# A nanobody against a BolA family regulator

We begin with a nanobody whose CDR3 lay along a strand of its target, a BolA family transcriptional regulator from Pseudomonadota, and reached across to the neighbouring helical surface. Every structure and outcome here came from computation, and no affinity was measured.

Starting nanobody: QVQLQESGGGLVQAGGSLRLSCAASGGTFRVFDMGWFRQAPGKEREFVAASDSDGSSTYYADSVRGRFTISRDNAKNTVYLEMNSLKPEDTAVYYCAALVELDPTPESFTFGYFWGQGTQVTVSS

Target: MEPSSRQDRITARLEQTFSPTTLTVRDVSAQHYGHAGWREGGETHFEVEILADELTALGRVDAHRRINDALADELEAGLHALQIKVLR

Folding the sequences together gives this model.
């Protein structure tokens, strides 16, 4: 599989799936580093903002289902927190 | 900040039972799906069980089907995992997971996926 970062994989998957007008993907793991033992590669906490016509047309439940399906592999692999703001 | 707190782990003999709990707290949110994952030393995290927002649909990994039961108490934002007929192979750190909706506005809505810190389950032979 690709040796790319989780940030890159999330970005690519969302771009491919939704062709968003706005997409920001931020690795915010350092902001949750209030403990000893920061680790190289972190990638445990992400914040996403996305504006896409397809998502804007959906209700909240349908929008989260589409996003969940698109990111299923990442959601199962090593994340501690992922927040996704869907803009309208 | 939404936080998930697991409890109920411990040491138990093979064939025994444990009940895990996980409560979501920290702010204003609505909980949709809740579930459980586990990770044994040196292995990847694996799915165990999940319950949708009202508990009407439940899902289990094949390795635990028939032995584990997931349930939830939406008034407390809490999910439970009843583990019966435990085997040494069930030894792992068990993580709670939740999908929540945060602070919706007319101009946006935000979903969060959160995992807890984990609770150790050890099944001895």

Numbering runs sequentially along each chain, without an antibody scheme. Binder E107, F109, F111, Y113 and W115 paired backbone to backbone with target R88, V86, I84, L82 and H80, much like an extra strand in a sheet. On the helical side, binder F32, L99 and F111 gathered around target H64, while binder F109 and F111 rested against target R60, which also formed a salt bridge with binder E101. This was our first baseline, the design to beat.

## Step 1: F32L/F109E/F111H

Against the target, F32L/F109E/F111H was predicted to perform far worse than the baseline. The three phenylalanines had covered target R60, A63, H64, V86 and R88. No reliable pose emerged, so we can only infer that this patch disfavoured smaller or more polar replacements.

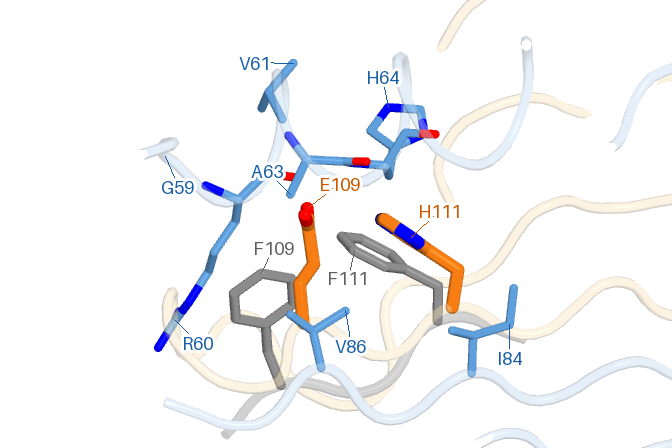
F109E/F111H laid onto the earlier pose near target R60, H64 and V86, with old side chains gray, new ones orange and target residues blue. Dashes in these pictures mark polar contacts in a single prediction; only those that persist from model to model count as bonds in the text.

## Step 2: D54F/P104D/Y113F

D54F/P104D/Y113F probably left the nanobody binding more tightly, according to the prediction. Binder P104 had only grazed target R60, whereas D104 formed salt bridges with both R60 and R88. Binder F113 kept its backbone bond and its contact with target L75, but no longer packed against N68 or L82. Position 54 made no steady contact either way.

Elsewhere, binder D33 gained a salt bridge to target R65, while contacts with target L79 fell away. A carboxylate between two arginines is an attractive explanation, though no substitution was isolated. All three were carried forward.

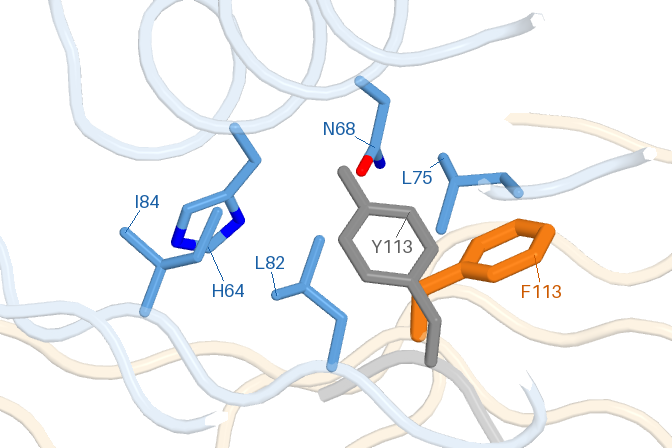
Y113F beside target N68, L75 and L82.

## Step 3: D33Q/L102H/F114N

All told, D33Q/L102H/F114N was predicted to bind much more weakly than the new baseline. It removed the charge that had paired with target R65 and put polar groups where hydrophobic ones had met target Q83 and A81. Any of these might have mattered, but the variant could not be placed with confidence.

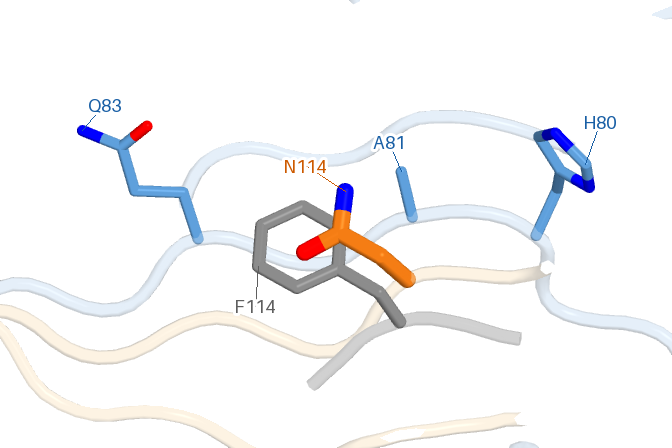
F114N near target H80, A81 and Q83.

## Step 4: D52F/T110Y/G112Q

D52F/T110Y/G112Q performed far worse than the baseline in the modelling. Binder T110 had leaned on target K85, while binder D52 and G112 had hardly touched the target. All three side chains grew, so crowding is plausible, although there was no dependable pose to confirm it.

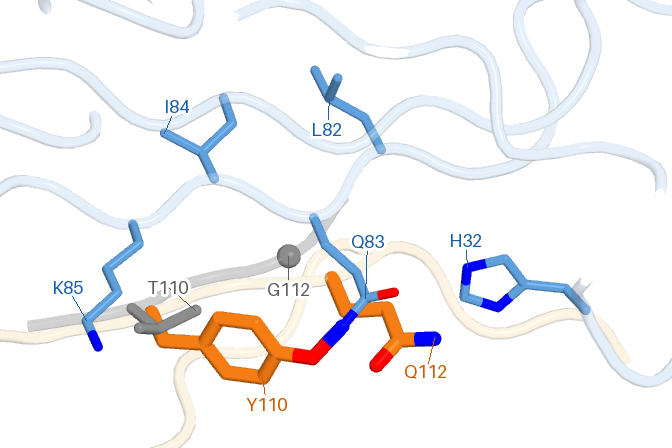
T110Y/G112Q along target L82, Q83, I84 and K85.

## Step 5: S53R/D104S/F114E

S53R/D104S/F114E was expected to leave the nanobody binding far less tightly. Binder S104 lost both arginine salt bridges, R53 lost the serine's hydrogen bond to target R65, and binder E114 only brushed target H80 and A81. Removing an acid and adding a base near the target's arginines probably worked against it.

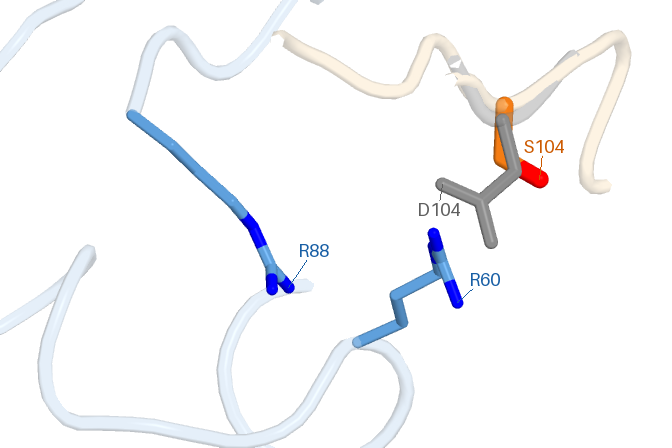
D104S beside target R60 and R88.

## Step 6: L99T/E101Y/F111W

Overall, L99T/E101Y/F111W was computed to bind much more weakly, with no trustworthy pose. Binder L99 and F111 had both touched target H64, and binder E101 had paired with target R60. Losing that charge, or fitting a larger ring between helix and strand, may have been costly.

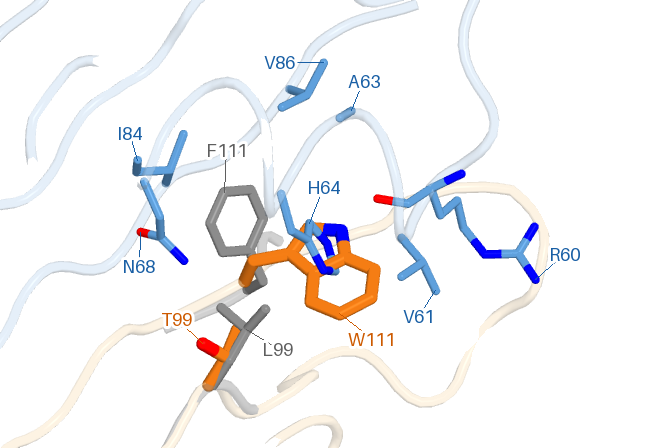
L99T/F111W laid onto the earlier pose near target H64, N68 and I84.

## Step 7: S53D/L99N/S108A

Against the target, S53D/L99N/S108A was predicted to outperform the baseline. Binder D53 turned a hydrogen bond with target R65 into a salt bridge. Binder N99 stayed against target H64, and its amide added a hydrogen bond to N68. Binder A108 still lay against target K85 and L87, though a backbone hydrogen bond to R88 disappeared.

Better polar matching along the helix may explain the gain, but the credit belongs to the set. This became the baseline.

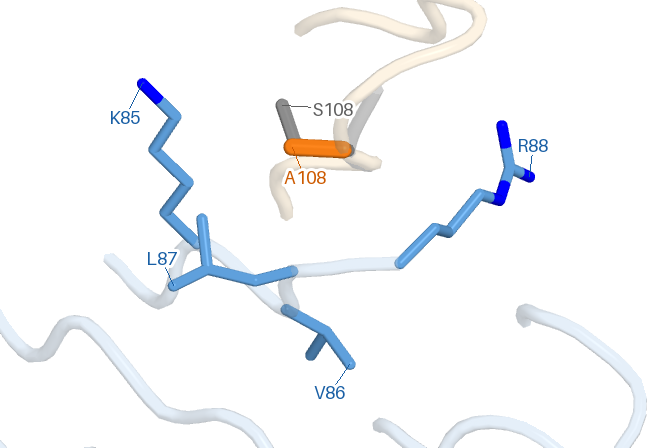
S108A beside target K85, L87 and R88.

## Step 8: D33L/N99D/T110S

By prediction, D33L/N99D/T110S probably loosened binding. Binder D99 hydrogen-bonded to target H64 and N68, yet target R65 lost its salt bridges to both binder positions 33 and 53. The smaller S110 also gave up packing against target Q83 and K85. Those losses seemingly outweighed the new bond.

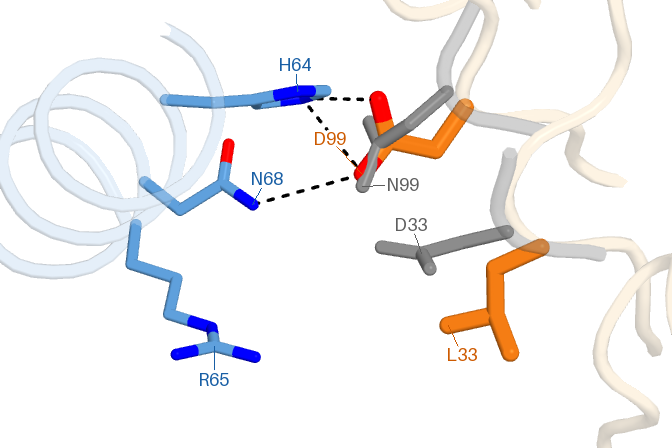
D33L/N99D near target H64, R65 and N68.

## Step 9: D104S/F111N/G112L

Taken together, D104S/F111N/G112L gave far weaker predicted binding and no convincing pose. It removed the acid bridging target R60 and R88 and the ring covering target H64, while adding bulk beside the strand. We cannot separate those effects.

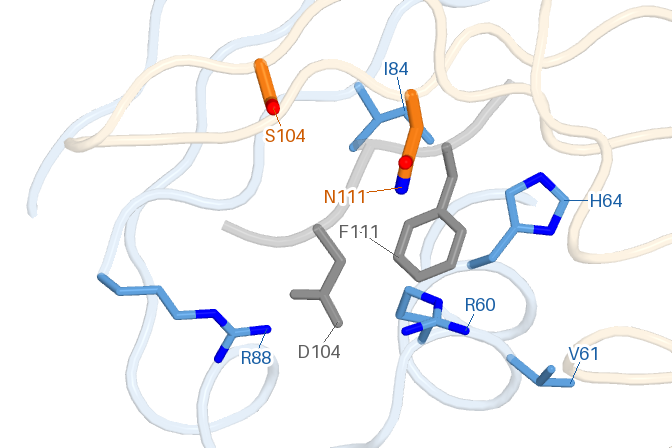
D104S/F111N near target R60, H64, I84 and R88.

## Step 10: F111I/G112V/F113Y

F111I/G112V/F113Y fared far worse than the baseline in the prediction. Binder I111 kept target H64 but lost R60, and binder V112 added little. The restored tyrosine touched more of the target, including N68, L82 and I84, but binder N99 lost its hydrogen bond to N68. Perhaps the two side chains competed for that spot.

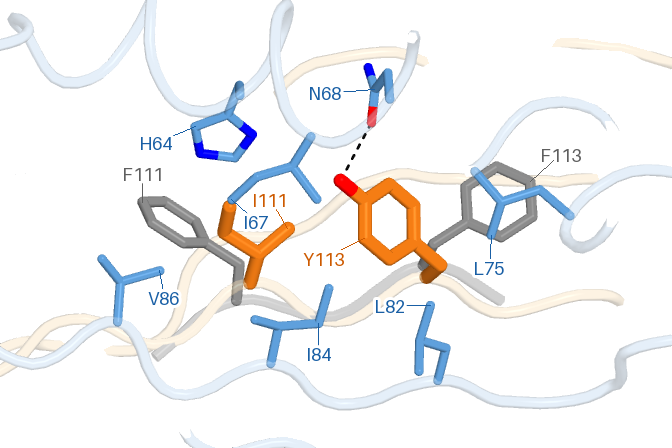
F111I/F113Y among target H64, N68, L75 and I84.

## Step 11: T105P/F113I/F114Y

T105P/F113I/F114Y left the modelled nanobody binding much less tightly. Binder P105 lost a backbone hydrogen bond to target R88, and that arginine's salt bridge with binder D104 went too. Binder Y114 still rested on target A81. As in the previous step, position 113 reached target N68 while binder N99 lost its bond there.

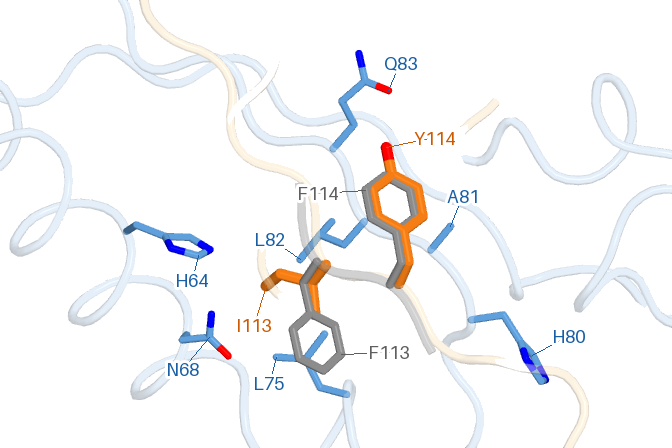
F113I/F114Y near target N68, L75, A81 and L82.

## Step 12: F32R/D53E/F109L

All told, F32R/D53E/F109L was expected to bind more weakly. Binder R32 traded packing on target V61 and H64 for a positive charge near R60, presumably repulsive. Binder E53 remained acidic, yet target R65 lost both salt bridges, hinting that geometry mattered alongside charge. Binder L109 kept its backbone bond but packed only against target R60.

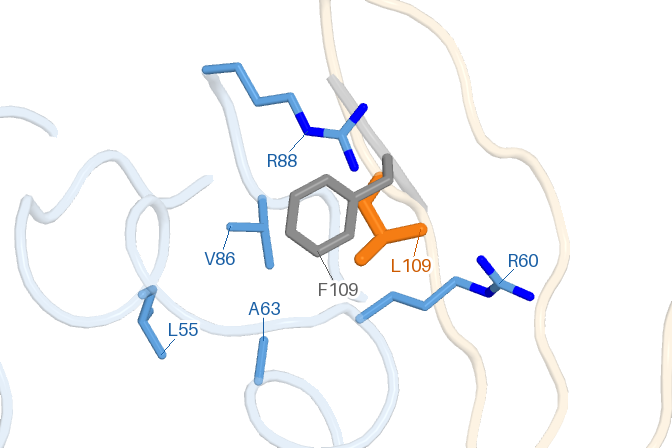
F109L among target R60, A63, V86 and R88.

## Step 13: D33Q/L102Y/G112Q

Against the target, D33Q/L102Y/G112Q was computed to do worse than the baseline. Binder Q112 picked up the contact with target Q83 that position 102 gave up, but the neutral binder Q33 could not keep the salt bridge to target R65. Binder T110 also slipped off target K85.

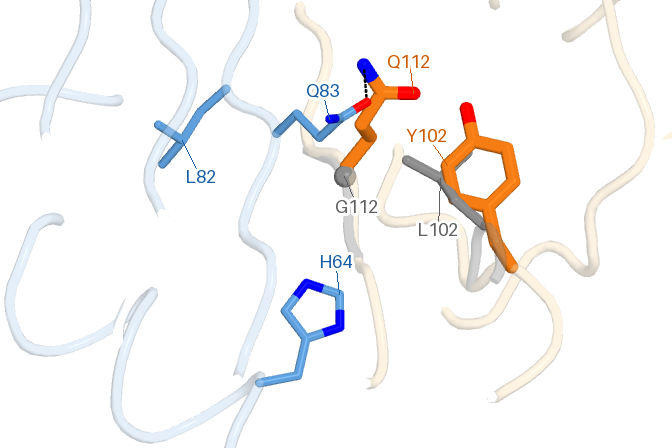
L102Y/G112Q near target H64, L82 and Q83.

## Step 14: F111Y/G112Y/F113T

F111Y/G112Y/F113T probably loosened binding greatly, the prediction suggested, and no reliable pose was found. The binder's two phenylalanines had covered target R60, H64 and L75 while their backbones held the strand. An added hydroxyl, a bulky neighbour and a lost ring may together have disrupted that fit.

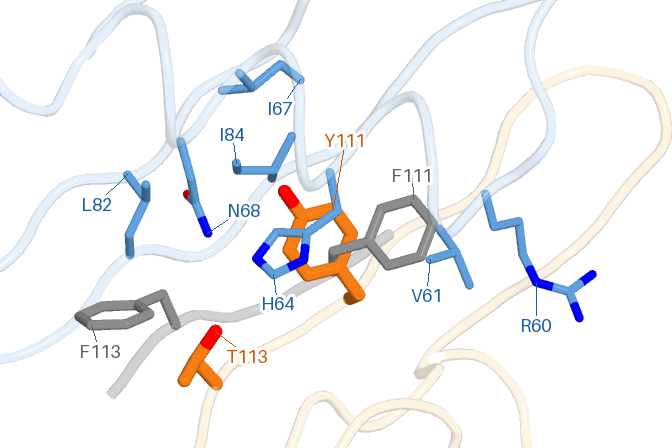
F111Y/F113T near target R60, H64, L82 and I84.

## Step 15: D53S/P106L/F109Y

On balance, D53S/P106L/F109Y bound far more weakly in the modelling. Binder Y109 kept its backbone bond to target V86 but lost all the phenylalanine's packing, suggesting little tolerance for a hydroxyl there. Binder S53 lost the salt bridge to target R65, and binder L106 made no lasting contact.

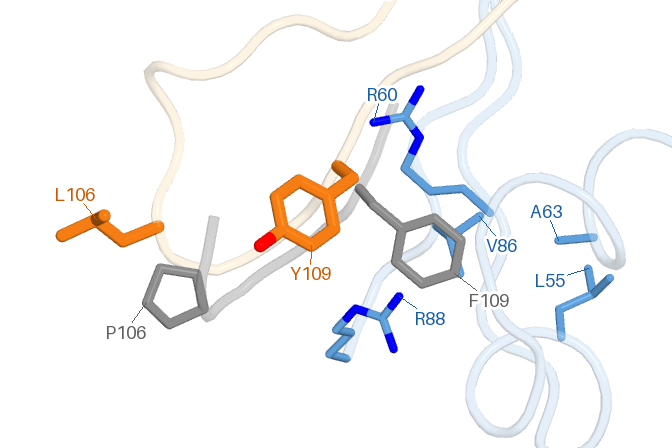
P106L/F109Y near target R60, A63, V86 and R88.

## Step 16: D53S/P106S/F113Y

D53S/P106S/F113Y was predicted to perform far below the baseline. It removed an acid facing target R65, returned a hydroxyl near target L75 and replaced a proline that may have stiffened CDR3. With no dependable pose, the contacts could not explain the size of the drop.

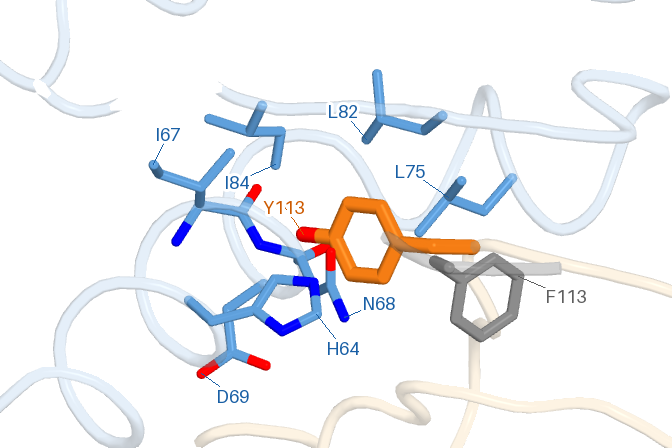
F113Y laid onto the earlier pose near target N68, L75 and L82.

## Step 17: F32Y/T105V/P106T

F32Y/T105V/P106T was expected to leave binding much looser. Binder Y32 kept its packing and even added a hydrogen bond to target H64. However, binder positions 105 and 106 lost touch with target R88, and binder W115 lost a hydrogen bond to target H80. An altered loop shape is one possible reason.

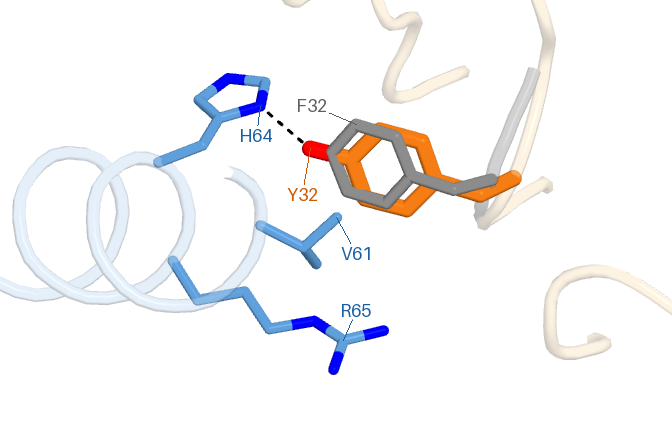
F32Y beside target V61, H64 and R65.

## Step 18: D33Q/L102T/T110W

Altogether, D33Q/L102T/T110W was computed to bind far more weakly. Binder Q33 lost target R65, although binder D52 formed a salt bridge in its place. Binder T102 and W110 no longer packed against target Q83, while T102 gained a backbone hydrogen bond to target R60. These mixed changes did not readily explain so large a loss.

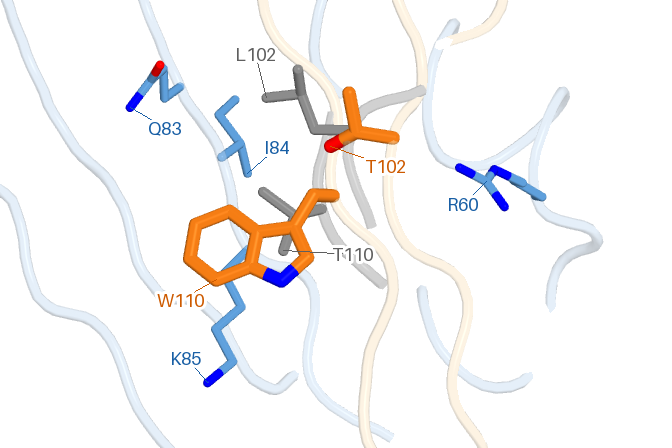
L102T/T110W near target R60, Q83 and K85.

## Step 19: D104F/F109M/G112T

Against the target, D104F/F109M/G112T did far worse than the baseline in the prediction, yielding no credible pose. Binder D104 and F109 had both engaged target R60 and R88, so replacing the acid and the ring together plausibly undermined that end of the interface.

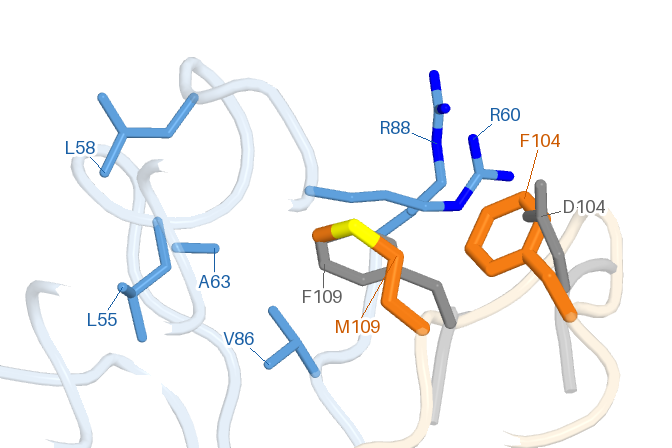
D104F/F109M among target R60, A63, V86 and R88.

## The final design and what this target wants

The best design came from step 7 and carried S53D/D54F/L99N/P104D/S108A/Y113F. It was predicted to bind far better than the start, with moderate confidence in its interface.

Final nanobody: QVQLQESGGGLVQAGGSLRLSCAASGGTFRVFDMGWFRQAPGKEREFVAASDDFGSSTYYADSVRGRFTISRDNAKNTVYLEMNSLKPEDTAVYYCAANVELDDTPEAFTFGFFWGQGTQVTVSS

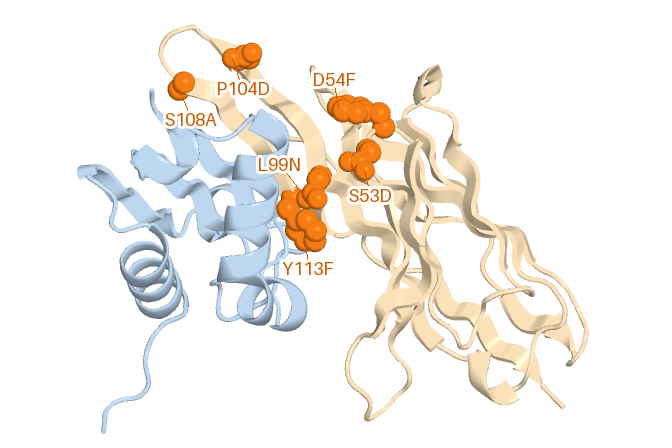
The whole final complex, with the target pale blue, the binder pale orange and side chains that differ from the start as orange spheres.

So what should we take away? Substitutions always came in threes, so each single-position lesson is an inference. The predictions favoured a binder that paired its backbone with the target from H80 to R88 and presented phenylalanines along the way: F109 against target R60, A63, V86 and R88, F111 against R60 and H64, F113 against L75, and F114 against A81. Binder W115 held one end at target H80, and binder F32 covered target V61 and H64.

Around that core, they favoured aspartates facing arginines, with binder D104 meeting target R60 and R88, and binder D33 and D53 meeting target R65. Binder N99 offered an amide to target N68, while binder L102, A108 and T110 supplied modest side chains along the strand.

The predictions disfavoured variants that removed those acids, brought more positive charge toward the arginines, or replaced binder F109 or F111, even with another aromatic. They also disfavoured those that enlarged binder G112 or disturbed T105 and P106. For this target, they favoured preserving the paired backbone, its phenylalanines and the surrounding salt bridges over gaining an extra contact at their expense.